User: The target is a GrpE protein homolog from Kickxellaceae.

Target sequence: MFRAALSKAHYRAPASLPTTPGSLAKRTVPAAYARRFYSDKSEEPAPKKDEASNGAAQEKNSDATASSPAPTTEAGELEKLKKNLAEKDAKIKELKDAYLRSLAEAENIRSRSKVEIENTKSFAIQKFAKDLLDTVDILELALKHVPKDHLADKVVNKSLVDLFEGVDLTKSNLLRTLERHGVESFDPLDKPYDPNTAQALYQAPMPGKTPGSVFAVEKRGYILKGRVLRPAQVGVVLDPSGN

Starting minibinder: SKFMMMYRALVKMRRLSLEFLEDLEKIKKAIEREMKIWGGKGSDPFKEIKEDVEEQMDIRKEIVGMIEKGIRMKQ

The two are predicted to dock like this:
Amino acid sequence: MFRAALSKAHYRAPASLPTTPGSLAKRTVPAAYARRFYSDKSEEPAPKKDEASNGAAQEKNSDATASSPAPTTEAGELEKLKKNLAEKDAKIKELKDAYLRSLAEAENIRSRSKVEIENTKSFAIQKFAKDLLDTVDILELALKHVPKDHLADKVVNKSLVDLFEGVDLTKSNLLRTLERHGVESFDPLDKPYDPNTAQALYQAPMPGKTPGSVFAVEKRGYILKGRVLRPAQVGVVLDPSGN
Amino acid sequence: SKFMMMYRALVKMRRLSLEFLEDLEKIKKAIEREMKIWGGKGSDPFKEIKEDVEEQMDIRKEIVGMIEKGIRMKQ
Repeated sequence: MFRAALSKAHYRAPASLPTTPGSLAKRTVPAAYARRFYSDKSEEPAPKKDEASNGAAQEKNSDATASSPAPTTEAGELEKLKKNLAEKDAKIKELKDAYLRSLAEAENIRSRSKVEIENTKSFAIQKFAKDLLDTVDILELALKHVPKDHLADKVVNKSLVDLFEGVDLTKSNLLRTLERHGVESFDPLDKPYDPNTAQALYQAPMPGKTPGSVFAVEKRGYILKGRVLRPAQVGVVLDPSGN
Repeated sequence: SKFMMMYRALVKMRRLSLEFLEDLEKIKKAIEREMKIWGGKGSDPFKEIKEDVEEQMDIRKEIVGMIEKGIRMKQ
């Protein structure tokens, strides 16, 4: 469950970045994405170098006004420069588009990884709490079945009394520790049945009780910081109106 | 006997708690790998998750300690 999901996520390096056919370095492509995105993400890759080398001479007014009947050599050079600029502009646009797609893909990958980790954590916490509380229920049942008259004679039954007191204290401290960390029990007895916090195991007619209310609690429910960890398992008063 | 029933319940609770601690350590290592892959500010979304996992590990260690005290009833 948790282990399986985590194993899949971590046995495979992020190989969804196929920039070259021989992507040999495991971190070459993902590291390039990560470094690029976070050191420079909002910056447009303006061609500083091109601008620095051309900046002064570039704008002699080329154009709108001059159709340039200049000598063939100068006209040819101007046309070559215009072609180079157009090619570089098209390449810049292509690279910008690819960069933006790479940014979006990297963000999607990171977002999916975060969601997967959160879900794995939430499921593991909920499963542990449910399994632990089910075992606490078994322990409570065992404590309840210890004959109380045997506990009264601490001299003859010292080992039993010591065990009972130690187990009862352990259970109490465990529940108190869980409560300190936000796990609270609730008792829906004699309250209206709430399917968000309880699970009805059976319904029975109970004269004198409100139809649809809880008349028996088989297992206590537990909530962690507002989220139901384990619904209470209850018996509900039968509602003759056809529920 | 009731004696053995209580003991077996405590041993089961200890086992479940240790298995969960192992799961939490695997989650923590997965988070650390993601933080290393993304680096710098790219790891920020994972830091809060890591702190929560570490808090849960502390809770479980406290629970294991209480269970182990209960198992040593003989004193």

Reply: Every structure and binding effect discussed here is computed, not measured.

User: What do the swaps I27M, I37L and I63P do to the binder?

Reply: I27 rests against the target's F2, T120 and K121, I37 grazes its P14 and R27, and I63 meets its L174 and T177. This mutant is predicted to bind far more weakly and is dropped. No reliable bound structure emerges. Proline probably disrupts the binder's second helix, though its effect is not isolated.

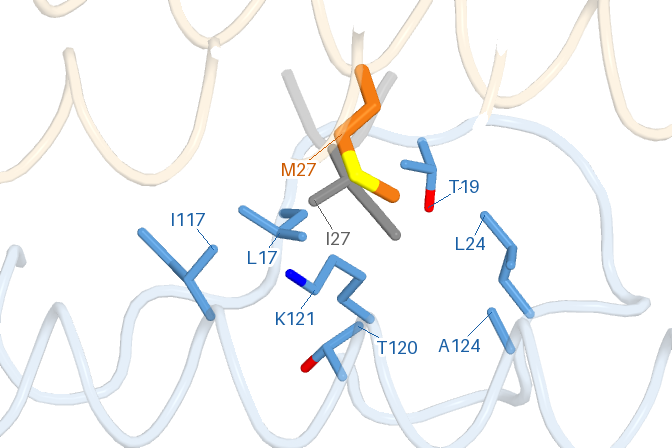
I27M, with the old side chain gray, the new one orange and target residues, including T120 and K121, blue. These views use one predicted model apiece and draw its polar contacts as dashes; the text goes by what most predictions agree on, which may be fewer bonds.

User: What about Q56F alone?

Reply: Q56, in the second helix, lies against the target's I125. The swap is expected to help, and this mutant becomes the parent sequence. F56 keeps that contact and adds target L224, while the binder's M66 and I67 reach target L174. An aromatic ring likely suits these nonpolar neighbors better than a polar amide.

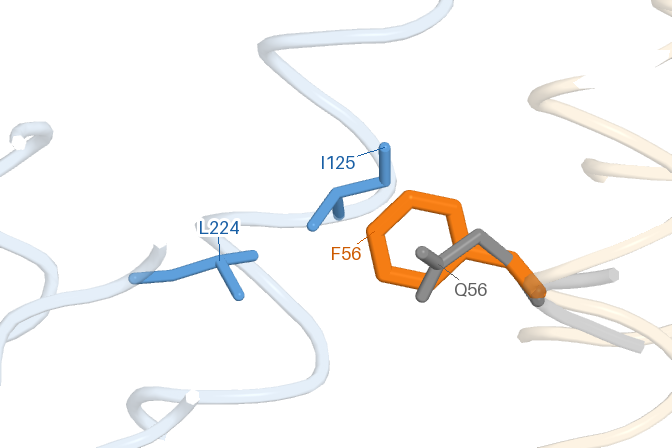
Q56F beside target I125 and L224.

User: And adding K2I, I59E and K74L?

Reply: K2 touches target H145, I59 target H181, and K74 target L163. Together the swaps are predicted to improve binding, so all three enter the parent sequence. The binder shifts: I2 meets target H145 and V146, L74 stays on L163, and E59 touches T177 and forms a salt bridge with R180. Both nonpolar packing and charge pairing may contribute.

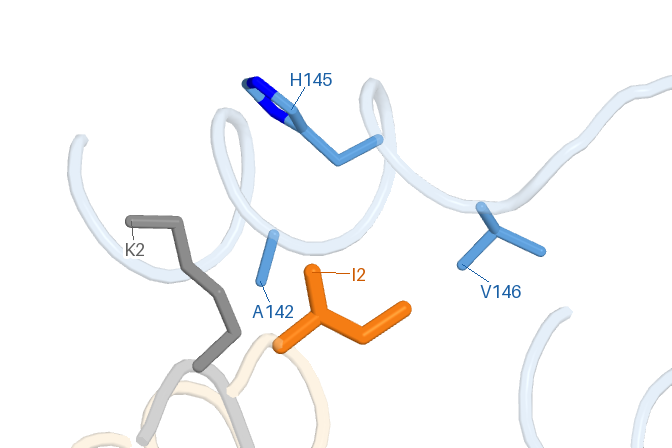
K2I near target H145 and V146, with the old binder laid onto the new pose.

User: How do S17F, F20N and E59R fare?

Reply: In the first helix, S17 grazes target F128, and F20 covers A124, I125 and F128; in the second, E59 pairs with target R180. Weaker binding is predicted, and the parent sequence stays. F17 reaches target F128, L132 and L174, but N20 retains only F128, and R59 puts a positive charge beside R180. Lost packing and repulsion plausibly outweigh the gain.

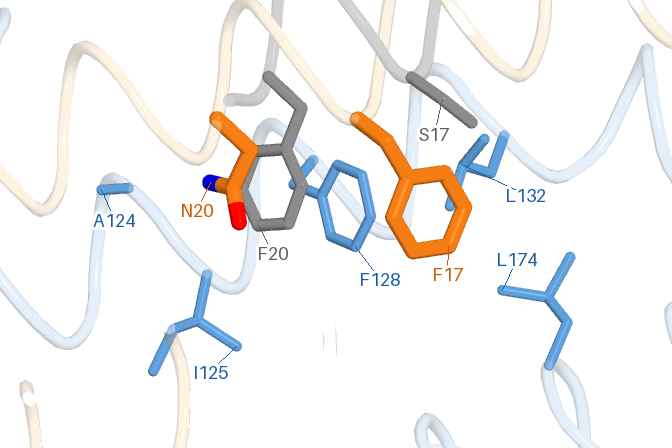
F20N and S17F among target A124, I125, F128, L132 and L174.

User: What happens with F3L, R14K and G39K?

Reply: F3 sits on the target's L160 and L163, while R14 and the loop residue G39 have no steady partner. Predicted binding is about the same, so the swaps are not kept. L3 only brushes target L163, and K39 skims target Y38. The ring at position 3 seems dispensable here.

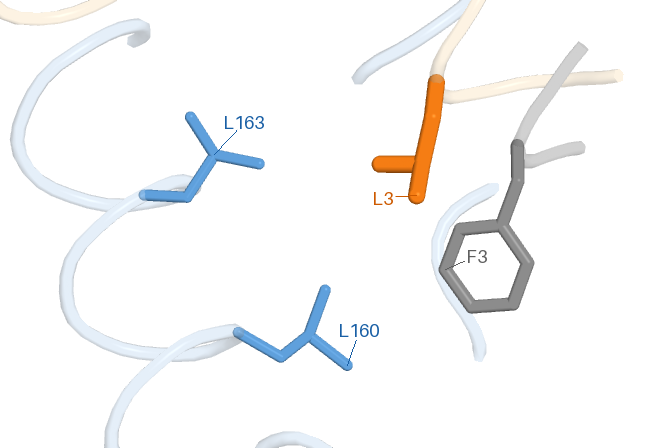
F3L beside target L160 and L163.

User: And W38K by itself?

Reply: W38, at the end of the first helix, lies across target A106, I109 and R110. The swap is expected to make little difference, leaving the parent sequence as it is. K38 touches only R110, and the binder's G42 loses its backbone hydrogen bond to that residue. Despite its size, the tryptophan apparently adds little.

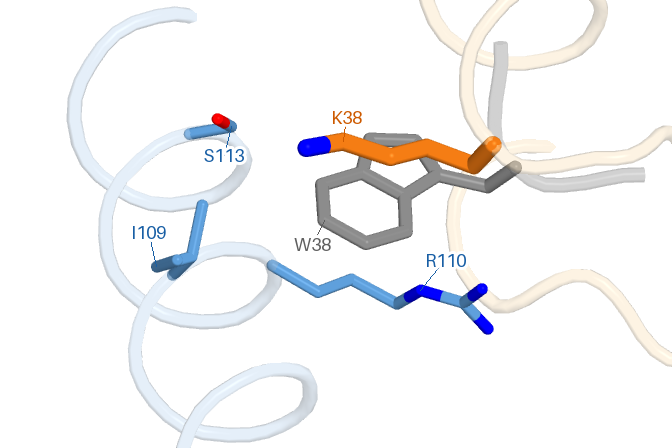
W38K near target I109, R110 and S113, with the old binder laid onto the new pose.

User: What about I2K, S17K and W38E?

Reply: I2 contacts target H145 and V146, S17 is at the edge of target F128, and W38 covers target A106, I109 and R110. This combination is predicted to impair binding severely and is set aside. The mutant cannot be placed with confidence, so its contacts are unknown. Since the starting binder accommodates K2, suspicion falls more on a charge at position 17, beside a nonpolar patch, although all three swaps may contribute.

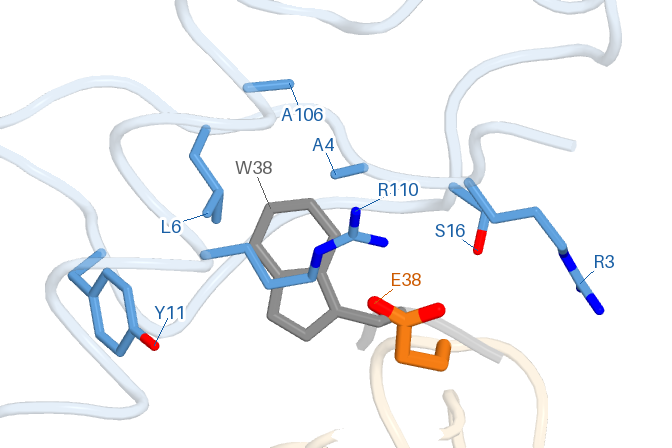
W38E near target A106 and R110, with the mutant laid onto the earlier design's pose.

User: How about I2H, W38Q and G39W?

Reply: I2 and W38 start with those same contacts, and G39 has no regular partner. The swaps are expected to hurt, so the parent sequence stands. H2 still meets target H145 and V146, Q38 hydrogen-bonds to R110, and W39 grazes V29. The binder shifts, losing contacts that include its D23 salt bridge to target K127. Replacing a flexible loop glycine or making position 2 more polar could be responsible.

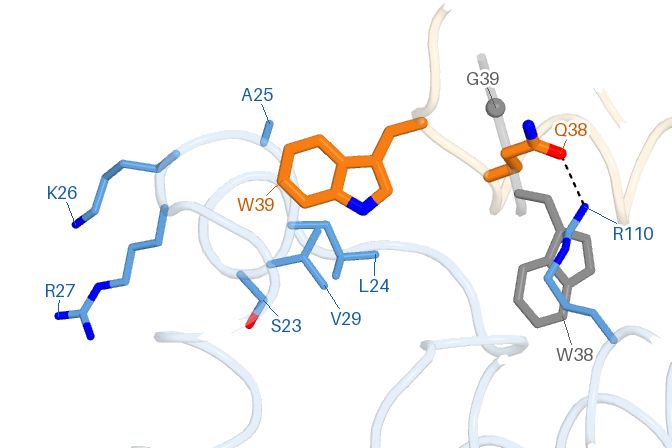
W38Q and G39W with target residues including V29 and R110.

User: What do S1G, E59S and R60M do?

Reply: S1 has no steady contact, E59 meets target T177 and R180, and R60 lies on target F128 while hydrogen-bonding to T177. This mutant is predicted to bind more tightly and becomes the parent sequence. G1 stays free, S59 hydrogen-bonds to target R180, and M60 nestles against F128 and L174. The binder's E55 also gains a hydrogen bond to target H181. Methionine likely fits the hydrophobic patch better than charged arginine, but the credit belongs to the set.

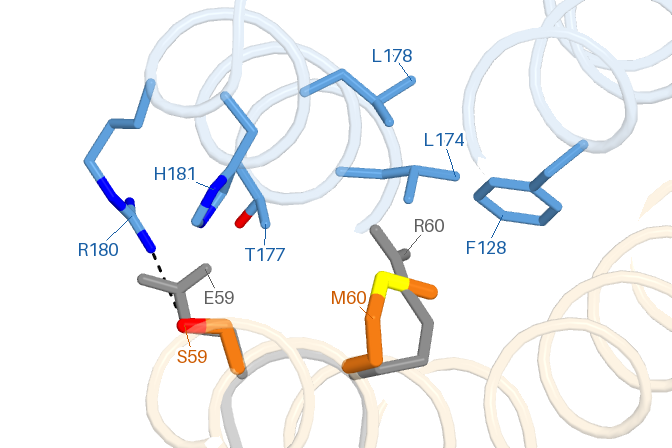
R60M and E59S with target F128, L174, T177 and R180.

User: What follows from I27L, A30L and S59E?

Reply: I27 rests on target T120 and K121, A30 skims I117, and S59 bonds to R180. Little change in binding is predicted, and the parent sequence is retained. L27 keeps the same partners, while L30 finds none. E59 restores the salt bridge to target R180 as the binder's E55 loses its bond to H181, possibly an even trade.

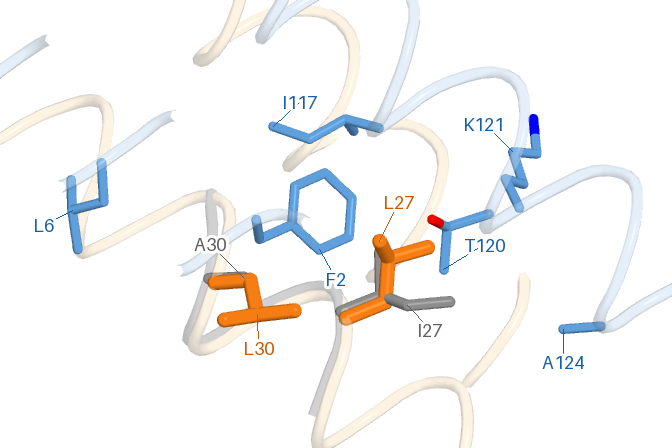
I27L and A30L near target I117, T120 and K121.

User: And R33K, E55F and L74V?

Reply: R33 has no lasting contact, E55 interacts with target R180 and H181, and L74 touches target L163. These swaps are expected neither to help nor to hurt, and are not carried forward. K33 remains free, V74 still reaches L163, and F55 leans on R180. Packing against arginine may make up for the lost polar bonds.

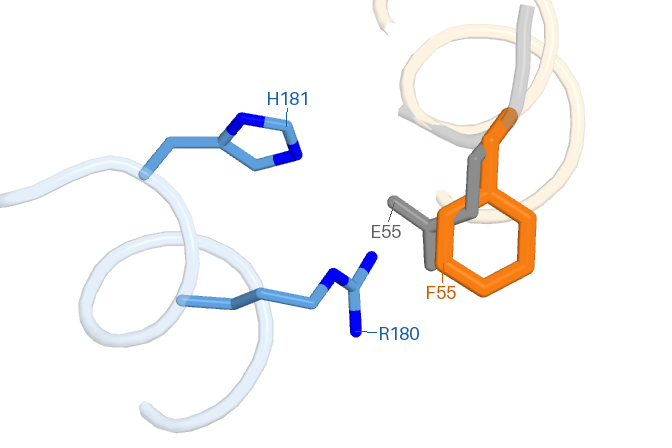
E55F beside target R180 and H181.

User: What about E34I, W38M and E55Y?

Reply: E34 touches target I117, W38 spans V29, A106, I109 and R110, and E55 engages R180 and H181. Predicted binding stays roughly level, so the parent sequence holds. On the target, I34 keeps I117, M38 keeps I109 and R110, and Y55 rests against R180. These positions appear to accept quite different side chains.

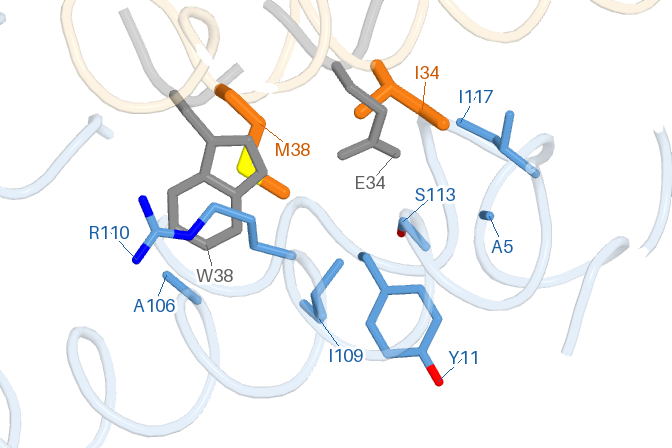
W38M and E34I near target I109, R110 and I117.

User: How does the mutant with K12H, K26F and F46K compare?

Reply: K12 meets target T135, K26 has no steady partner, and F46, in the second helix, covers target R110, S113, K114 and I117. It is predicted to bind about as well as the parent sequence, which stays. H12 hydrogen-bonds to T135, F26 is unengaged, and K46 retains only I117. The contacts do not explain why losing so much packing costs so little.

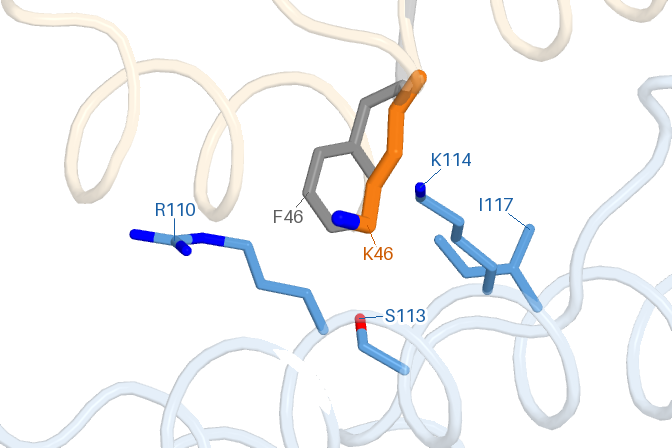
F46K with target R110, S113, K114 and I117, the old binder laid onto the new pose.

User: And K26E, I31A and S59E?

Reply: K26 is free of the target, I31 sits on its I117, and S59 bonds to its R180. No clear effect on binding is expected, and none of the swaps is kept. E26 stays free, and E59 engages target T177, R180 and H181. A31 hardly reaches I117, but the binder's A30 and I49 now touch it, perhaps compensating.

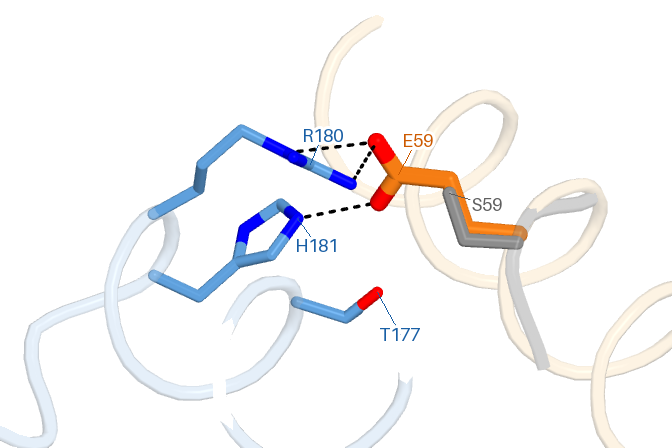
S59E beside target T177, R180 and H181.

User: What do I37K, G42K and M60I change?

Reply: I37 lies on the target's loop residues T28 and V29, G42 bonds through its backbone to target R110, and M60 contacts F128 and L174. The prediction is for similar binding, so the parent sequence remains. K37 leaves the loop, K42 lies against R110 despite their like charges, and I60 only brushes its neighbors. Methionine's close fit therefore seems not to be essential.

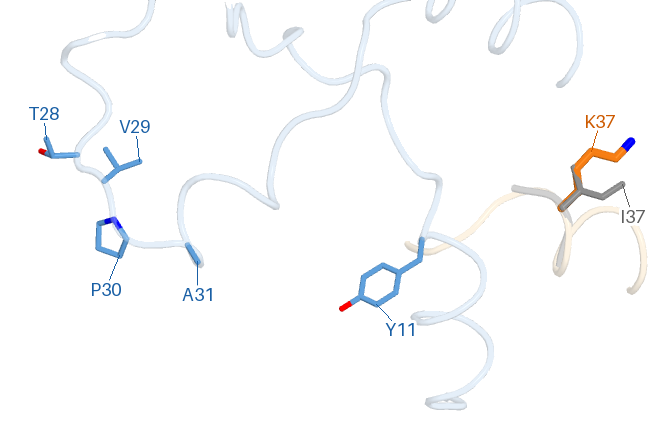
I37K near target T28, V29, P30 and A31.

User: What about E34M, G42K and S59E?

Reply: E34 touches target I117, while G42 and S59 hydrogen-bond to target R110 and R180, respectively. Binding is predicted to be essentially unchanged, and the swaps are not adopted. M34 keeps I117, and K42 keeps the backbone bond. E59 takes up bonds to R180 and H181 just as the binder's E55 loses them, suggesting that the two glutamates compete for the same partners.

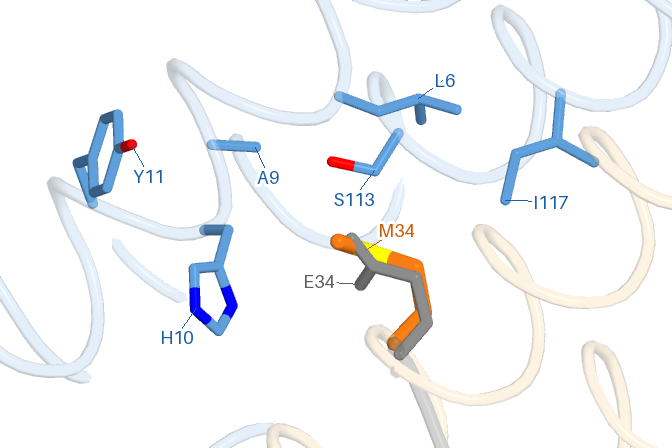
E34M with target residues including S113 and I117.

User: Which design comes out best overall?

Reply: It is the parent sequence carrying S1G, K2I, Q56F, I59S, R60M and K74L relative to the start. It is predicted to bind far more tightly than the starting binder, with a confidently modelled interface.

Final sequence: GIFMMMYRALVKMRRLSLEFLEDLEKIKKAIEREMKIWGGKGSDPFKEIKEDVEEFMDSMKEIVGMIEKGIRMLQ

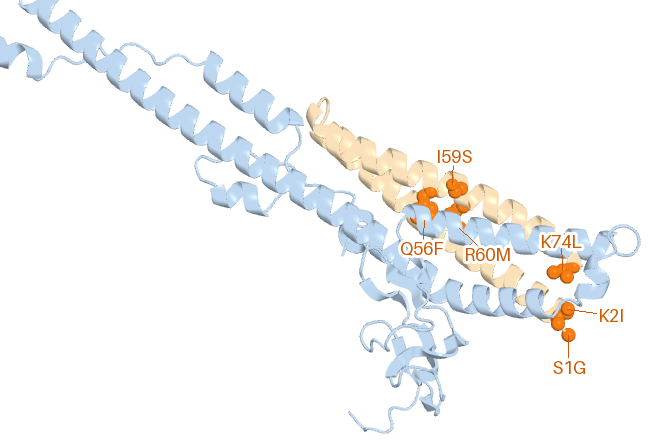
The whole final complex, with the target pale blue, the binder pale orange and side chains that differ from the start as orange spheres.

User: What does this target want from a binder?

Reply: The predictions favor two intact helices presenting a nonpolar face to the target's helices. At its center, the binder's F20 and F56 meet target I125, its L16, F20 and M60 surround target F128, and its M60 and I63 cover target L174. Phenylalanine at 56 has the most direct support. Grouped swaps also point to an aromatic at 20 and nonpolar side chains at 2, 60 and 74. The binder's M6 and M13 extend this face over target L139, though neither is varied.

Near target R180, the predictions favor a hydrogen-bonding or acidic residue at binder position 59, with serine and glutamate faring alike. Binder positions 34, 38, 46 and 55 tolerate some quite different side chains. The features to avoid, each inferred from combined swaps, are proline at 63, positive charge at 17 or 59, a small polar residue at 20, and possibly a polar residue at 2 or a bulky ring at loop position 39.